Shaping a nanobody against a Flavobacterium branchiophilum phage envelope protein

A tryptophan set in a strand, with other aromatic side chains nearby, was the most distinctive residue of the site studied here. The target was a phage envelope protein from Flavobacterium branchiophilum, possibly a single domain of it, and the binder was a 121-residue nanobody. However plausible they seem, all the structures and binding effects described were computed, not measured.

Target sequence: MFTLNQIIVAHQEVKSAADFPFLMQNLFNIGVKSFETFVANGQTIYTGVAGFQLKTAPLYEALLVNQTTDSQLFMSKLKDHQQQKTDFPTFCSDCAKTGIAKWEVCLEQWTCTYFDSQGHNVLIENIPN

Starting nanobody: QVQLQESGGGLVQAGGSLRLSCAASGRTLGDYVVGWFRQAPGTEREFVAAIQASSGSTYYADSVKGRFTISIDKAKNTVYLQMNSLKPEDTAVYYCAAISLNSAFSPTNYWGQGTQVTVSS

Predicted structure:
């Protein structure tokens, strides 16, 4: 199956958000079907065929994810991040404050789904080409 | 904003050793996988080694396993590549990179300018 070395190599060509479709294709080509990023600790889990999984180590000590979801504020913060106005740590903080616990990118469907702390879908987006 | 400066390259005889340094400024490396890539003329850039700054977990290309060791000094915000048992095929420009593996929509990777390593036979 895929390795963390291959994940690192897939990321090396990314310079900006405009390269995200290339990253998704590169991950798909090495056998990744989806990945989930957890807001509480920054860990990402990559999932492949037959349930194969590879986990990154946590990036930080826990962020407290709000049990109440503010979906309108979340969408504003997401737009800011997509426009490169915030970096990854800031976006994770925004997610925690607005009640988003994780997101999942599906490489077969080209979607990103955002979940609250109870596992409810808050937003599903198609990833642009 | 992260700025990376490599140092420690040079000319060395086959079988010798070099230690490369990658000093980061601007922000701490804590959210990054910091790695070394190399490129010889006429070839594609090749992964060498990486360390996840938060955990200390290390990763190596098969071609350098057992010969190269990556480490981090968090207090100096600096990553090191100890290269032992150098071979002529290790000759390349070595680049340090800070790579975000979590790139939902705005990945930012940072690259150094490179340092030349030349291994004579």
């Amino acid at each position: 199956m895929f390795t963390l070395n291959q994940i690192i190599v897939a990321h090396q060509e990314v310079k900006s958000a405009a390269d995200f479709p290339f990253l998704m294709q590169n991950l798909f080509n090495i056998g990744v079907k989806s990945f989930e990023t957890f807001v509480a600790n920054g860990q990402t889990i990559y999932t492949g065929v037959a349930g194969f999984q590879l986990k990154t180590a946590p990036l930080y000590e826990a962020l407290l994810v709000n049990q109440t979801t503010d979906s309108q504020l979340f969408m504003s913060k997401l737009k800011d991040h997509q426009q490169q106005k915030t970096d990854f740590p800031t976006f994770c903080s925004d997610c925690a404050k607005t009640g988003i616990a994780k997101w999942e990118v599906c490489l077969e469907q080209w979607t990103c789904t955002y979940f609250d702390s109870q596992g409810h879908n808050v937003l599903i987006e198609n990833i642009p080409n | 904003q992260v700025q990376l400066q490599e140092s420690g390259g040079g000319l060395v005889q086959a079988g010798g050793s070099l230690r490369l340094s990658c000093a980061a400024s601007g922000r701490t490396l804590g959210d990054y996988v910091v790695g070394w890539f190399r490129q010889a003329p006429g070839t594609e850039r090749e992964f060498v080694a990486a360390i996840q700054a938060s955990s200390g977990s290390t990763y190596y290309a098969d071609s350098v396993k057992g010969r190269f060791t990556i480490s981090i000094d968090k207090a100096k915000n600096t990553v090191y590549l100890q290269m032992n048992s150098l071979k002529p095929e290790d000759t390349a420009v070595y680049y340090c990179a800070a790579i975000s593996l979590n790139s939902a929509f705005s990945p930012t990777n940072y690259w150094g300018q490179g340092t030349q390593v030349t291994v004579s036979s």

Residues were numbered sequentially along each chain, not by an antibody scheme. In the starting model, the nanobody's framework lay against the target helix bearing Ile8 and Gln12, CDR2 met the loop at Ala57, and CDR3 stretched from the target's His11 to its Trp103 and beyond. Each mutant was built on the best design so far, called the template, and compared with it. Mutations always refer to the nanobody.

The CDR3 pair L101F and S103R was predicted to weaken binding. Leu101 had rested on the target's Ile7, Ile8 and His11, with backbone hydrogen bonds to His11 and Tyr46. Phenylalanine reached Thr56 but gave up Ile7 and those bonds. Arg103 lay against the target's Phe88, whereas serine had only grazed Phe20, and the framework's Arg45 lost its salt bridge to the target's Glu13. The lost polar contacts may have outweighed the new packing, though neither mutation could be blamed alone.

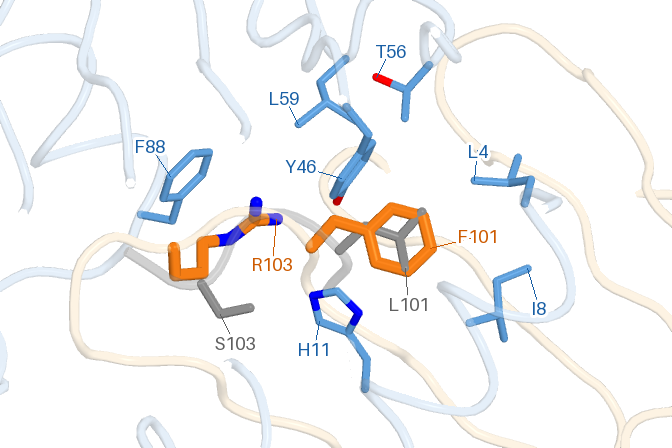
L101F and S103R near the target's Ile8, His11, Tyr46 and Phe88, with old side chains gray, new ones orange and target residues blue. The close-ups each come from a single predicted structure, whose polar contacts are dashed; only those that persist from model to model count as bonds in the text.

With F105R, also in CDR3, predicted affinity rose. Phenylalanine had contacted the target's Gln82, Cys112 and Ile127. Arginine kept the latter two, added Phe20 and formed a salt bridge with Glu125. Its long aliphatic stem and charged tip probably suited a hydrophobic patch bordered by an acid. The mutant became the template.

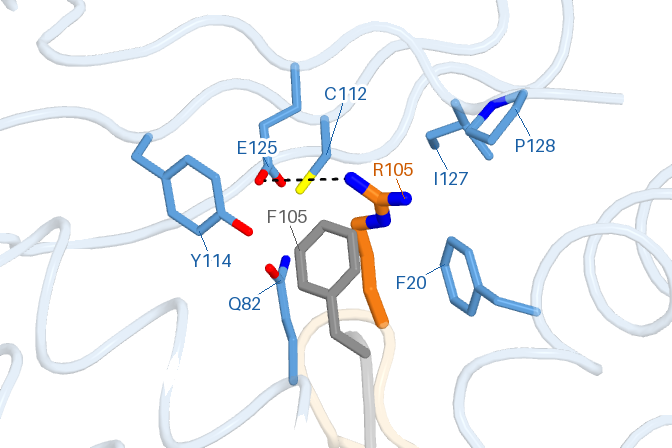
F105R among the target's Phe20, Gln82, Cys112, Glu125 and Ile127.

D31Y in CDR1 strengthened the modelled interaction and was also kept. Aspartate had touched only the target's Pro89, while tyrosine spanned Pro89 and the target's Tyr60. An aromatic ring is a natural partner for both, and it presumably covered this surface better than a short carboxylate.

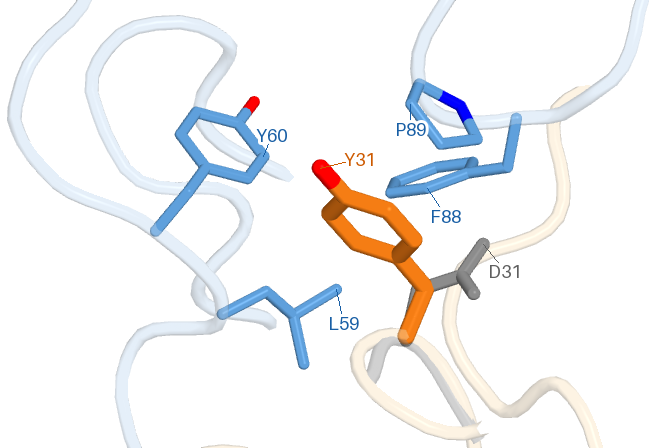
D31Y beside the target's Leu59, Tyr60, Phe88 and Pro89.

Combining L101T with S103W was expected to hurt badly. Thr101 still touched the target's His11 but lacked leucine's backbone bond to Tyr46. The new tryptophan retained serine's backbone bond to the target's Trp103 and pushed in among Phe20, Leu23, Phe35 and Val105, while the nanobody's Arg105 came away from Cys112. So large a ring may have displaced the loop, although the threonine could equally have been responsible.

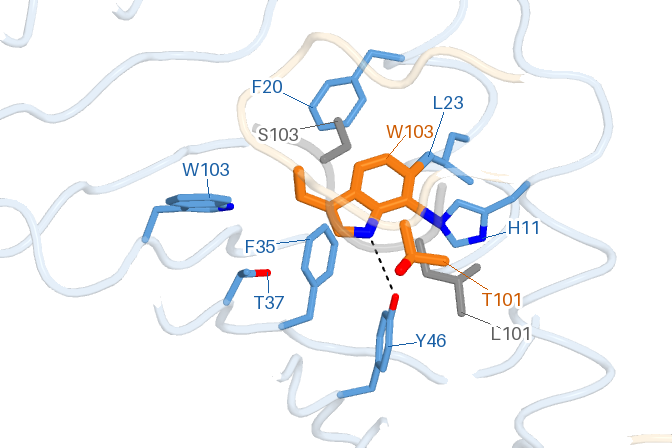
S103W and L101T with the target's His11, Phe20, Leu23, Phe35, Tyr46 and Trp103.

Predicted affinity fell when A50Y in CDR2 was paired with L101Y. Tyr50 pressed on the target's Ile8, which alanine had scarcely reached. Tyr101 stayed on His11, added Thr56 and moved its backbone bond from Tyr46 to His11. The nanobody's Arg27 gained contacts with Pro89 and Thr90, but its Phe47 lost Ile8 and Val9, and its Tyr59 lost Ile8. The added bulk seemed to disturb existing packing on the helix, and the template was unchanged.

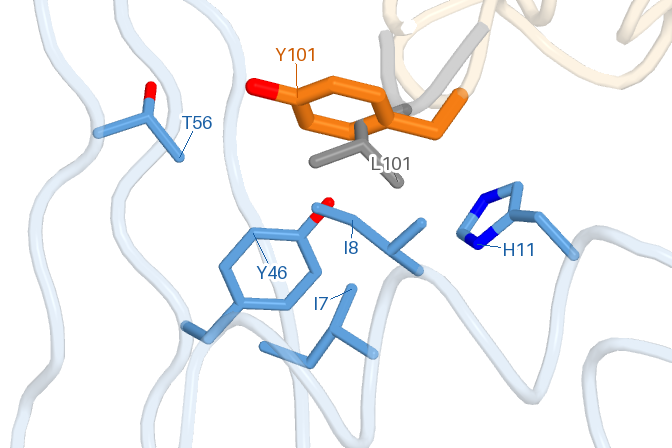
L101Y near the target's Ile7, Ile8, His11, Tyr46 and Thr56.

N102G and A104P together were predicted to strengthen binding. Asn102 had hydrogen-bonded to the target's Gly42 and Thr44 and leaned on Leu59 and Phe88. Glycine traded all this for backbone bonds to the strand residues Thr37 and Trp103. Proline kept alanine's contacts with the target's Phe91 and Trp103 and added Tyr114. Glycine plausibly let the main chain approach the strands while proline stiffened the loop against the aromatic rings, though their contributions were not separated. Both entered the template.

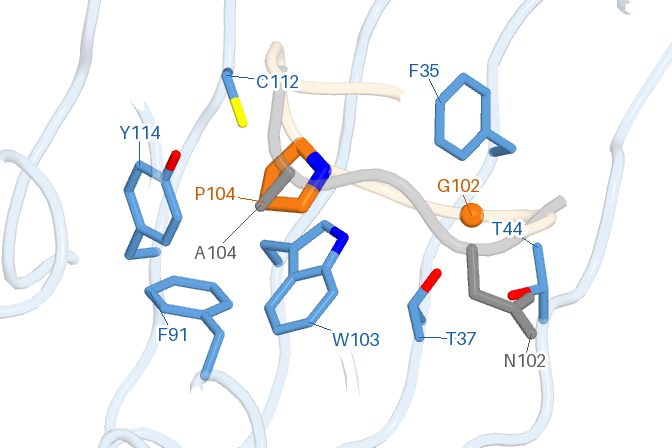
N102G and A104P against the target's Thr37, Thr44, Phe91, Trp103 and Tyr114.

The modelled interaction became far weaker with R27N and G102F. In CDR1, Arg27 had formed a salt bridge with the target's Asp87 and contacted Pro89 and Thr90, whereas asparagine made only a hydrogen bond to Asp87. Phe102 lay on the target's Thr44, Thr56, Leu59 and Phe88, but glycine's backbone bonds were gone. The new hydrophobic contacts apparently could not repay the losses at one or both positions.

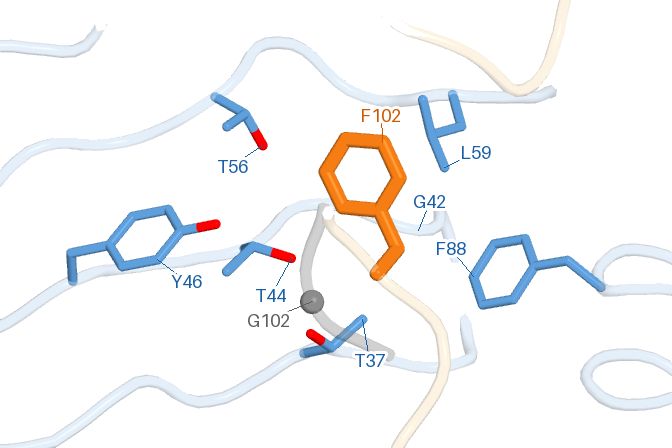
G102F among the target's Thr37, Thr44, Thr56, Leu59 and Phe88.

A53G left predicted affinity essentially unchanged and was not adopted. Neither residue at this CDR2 position made lasting contact with the target, so removing a methyl group had little to affect, despite some reshuffled CDR3 contacts.

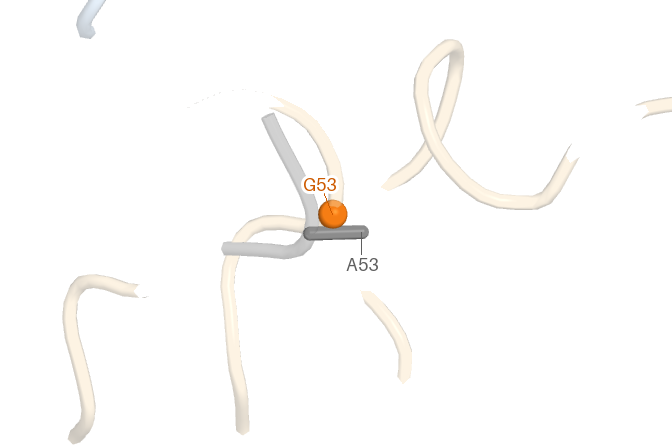
A53G, with no target residue close enough to be drawn.

Nor did I99L with L101F shift the modelled interaction appreciably. Ile99 and Leu101 had both rested on the target's His11. Leu99 only brushed it and Ile8, while Phe101 covered Ile7, Ile8 and His11, so a loss and a gain may have cancelled. Phenylalanine was tolerable here, which cast some suspicion on S103R in the first mutant, although the templates differed.

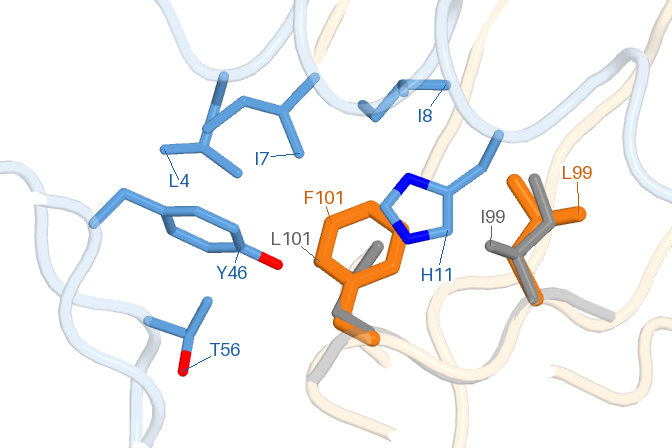
L101F and I99L by the target's Ile7, Ile8 and His11.

S55G in CDR2 was expected neither to help nor to hurt. Serine and glycine both merely skimmed the target's Ala57, suggesting that the hydroxyl contributed little. The template stood.

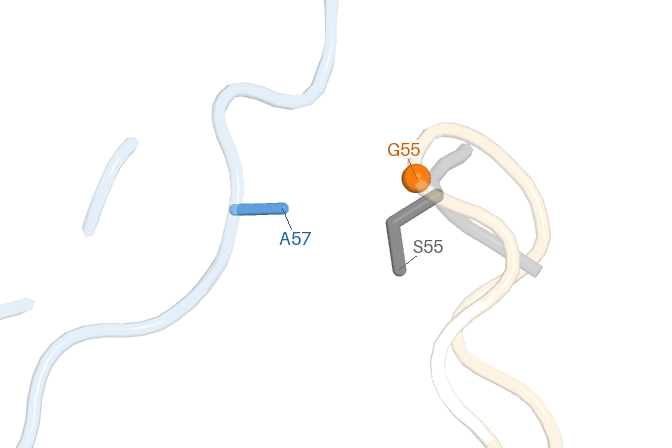
S55G next to the target's Ala57.

G102I was predicted to weaken binding severely. Isoleucine touched the target's Thr37, Gly42, Leu59 and Phe88, but the backbone bonds to Thr37 and Trp103 vanished. The nanobody's Ser103 also left Phe88, and its Pro107 left Leu23. As a lone mutation, this pinned the effect on position 102, where a branched side chain probably held the main chain away from the strands.

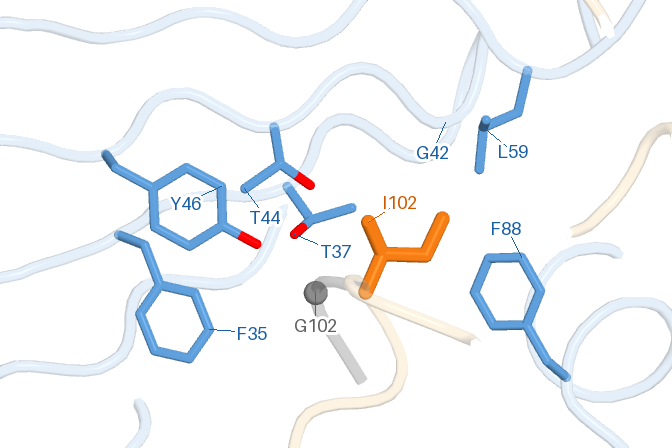
G102I with the target's Thr37, Gly42, Leu59 and Phe88.

For G30A in CDR1, predicted affinity held steady. Alanine, like glycine, hardly reached the target's Leu59. Small gains and losses elsewhere seemed to balance, and the mutation was set aside.

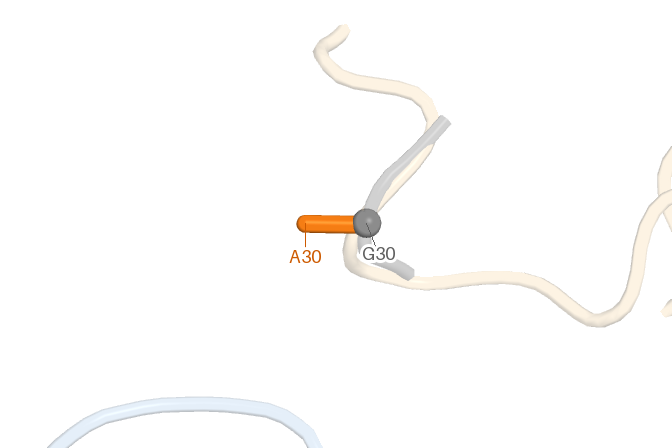
G30A, with no target residue near enough to appear.

Q52E in CDR2 and S100Q in CDR3 made the modelled interaction stronger, and both were carried forward. Glu52 preserved glutamine's packing and hydrogen bond at the target's Ala57 and added Leu4. Gln100 settled on the target's Phe88, which serine had only approached. Elsewhere, the framework's Phe37 and Phe47 gained contacts with Ile8 and Asn5, while Arg27 lost Pro89 and Thr90 and Ser103 lost Phe88. Closer packing was a possible explanation, but the acid formed no salt bridge, and neither mutation was tested alone.

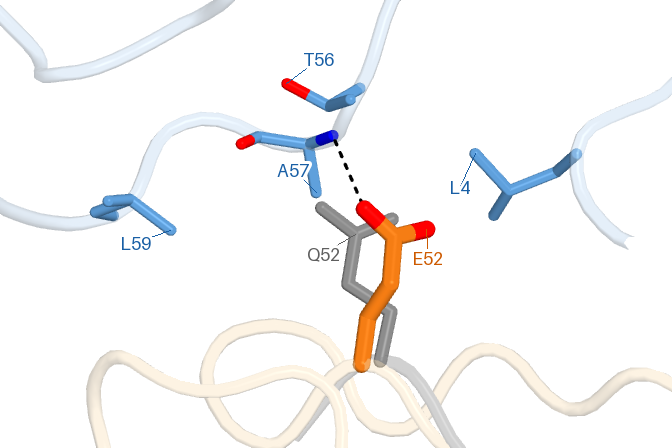
Q52E beside the target's Leu4, Thr56, Ala57 and Leu59.

G102Q combined with N109L lowered predicted affinity. Gln102 lay on the target's Thr37, Leu59 and Phe88, keeping the backbone bond to Trp103 but not to Thr37. Leu109 touched the target's Gln12 but could not replace asparagine's hydrogen bonds to the backbone of His11 and Val14. Each mutation exchanged polar anchoring for packing, and either might have caused the decline.

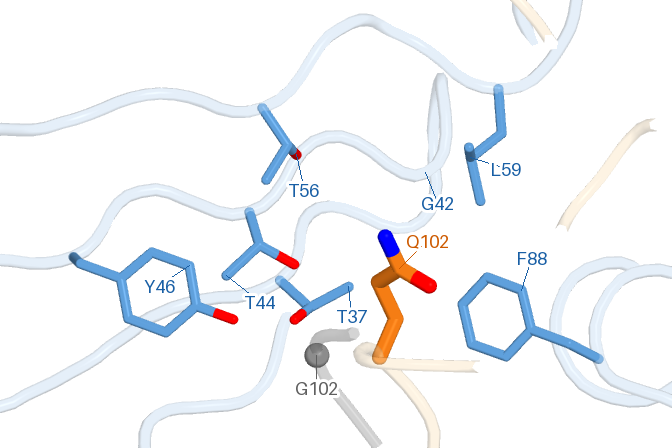
G102Q near the target's Thr37, Thr44, Leu59 and Phe88.

S55M with R105M produced no clear change in predicted binding and was not retained. Met55 made firmer contact with the target's Ala57 than serine had. Met105 occupied arginine's place on Phe20, Cys112 and Ile127 and touched Glu125 without a salt bridge. Unless Met55 compensated, the long flexible chain at 105 may have mattered more than its charge.

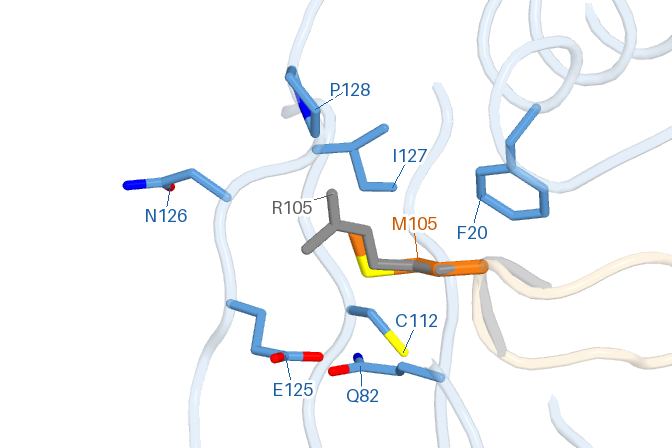
R105M among the target's Phe20, Cys112, Glu125 and Ile127.

The modelled interaction was about as strong with I99L and P107V as without them, so the template stayed. Leu99 met the target's His11 as isoleucine had. Val107 kept proline's contacts with Val14 and Phe20 and exchanged Leu23 for Ser16. Both positions appeared to accept a similar nonpolar side chain.

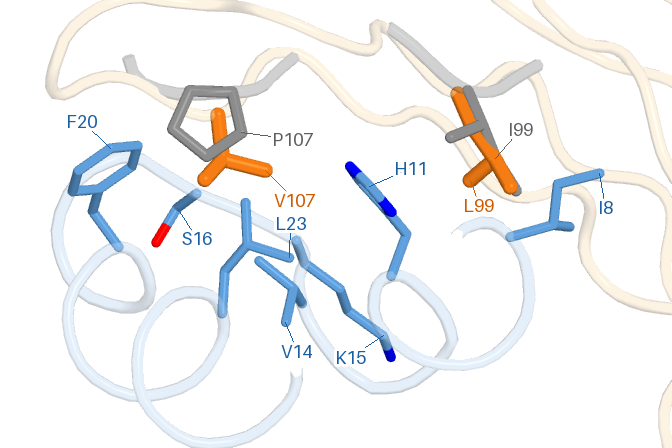
P107V and I99L with the target's His11, Val14, Ser16, Phe20 and Leu23.

R27L was expected to make little difference and was not kept. Arginine's salt bridge to the target's Asp87 disappeared, and leucine found no stable partner. The bridge therefore seemed dispensable, pointing to G102F as the likelier cause of the earlier large loss alongside R27N.

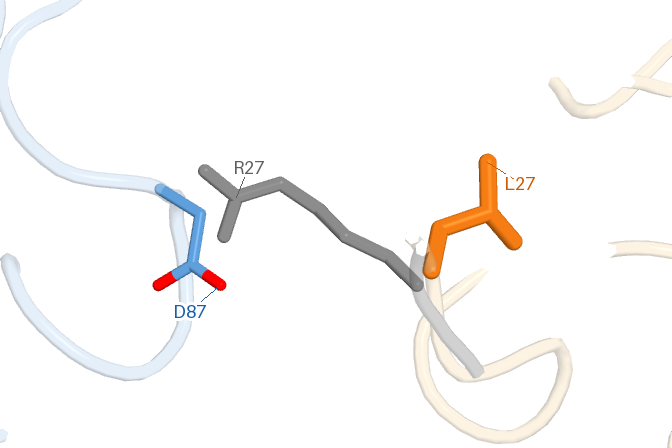
R27L near the target's Asp87.

The best design overall carried D31Y, Q52E, S100Q, N102G, A104P and F105R. It was predicted to bind far more strongly than the starting nanobody, and its interface was modelled with confidence.

Final nanobody: QVQLQESGGGLVQAGGSLRLSCAASGRTLGYYVVGWFRQAPGTEREFVAAIEASSGSTYYADSVKGRFTISIDKAKNTVYLQMNSLKPEDTAVYYCAAIQLGSPRSPTNYWGQGTQVTVSS

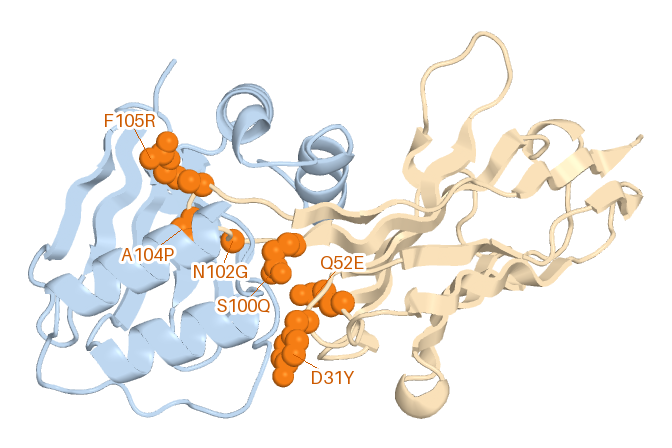
The whole final complex, with the target pale blue, the nanobody pale orange and side chains that differ from the start as orange spheres.

For this target, the predictions favored a CDR3 fitted closely to the strands around the target's Trp103. That meant glycine at nanobody position 102, bonding through its backbone to Thr37 and Trp103, proline at 104 against the aromatic cluster, and a long flexible side chain at 105, such as arginine near Glu125. They also favored an aromatic residue at 31 over the target's Tyr60 and Pro89, and Glu52 together with Gln100. Along the target's helix, the preferred design kept hydrophobic residues at 99, 101 and 107, the hydrogen bonds of Asn109, and packing by Val33, Phe37, Phe47 and Trp111. The substitutions tried at 27, 30, 53 and 55 offered no predicted gain. The clearest thing to avoid was a bulky side chain at 102. Less certainly, since they came in pairs, the predictions also disfavored large residues at 50 and 103, threonine or tyrosine at 101, and leucine at 109, even where these added contacts.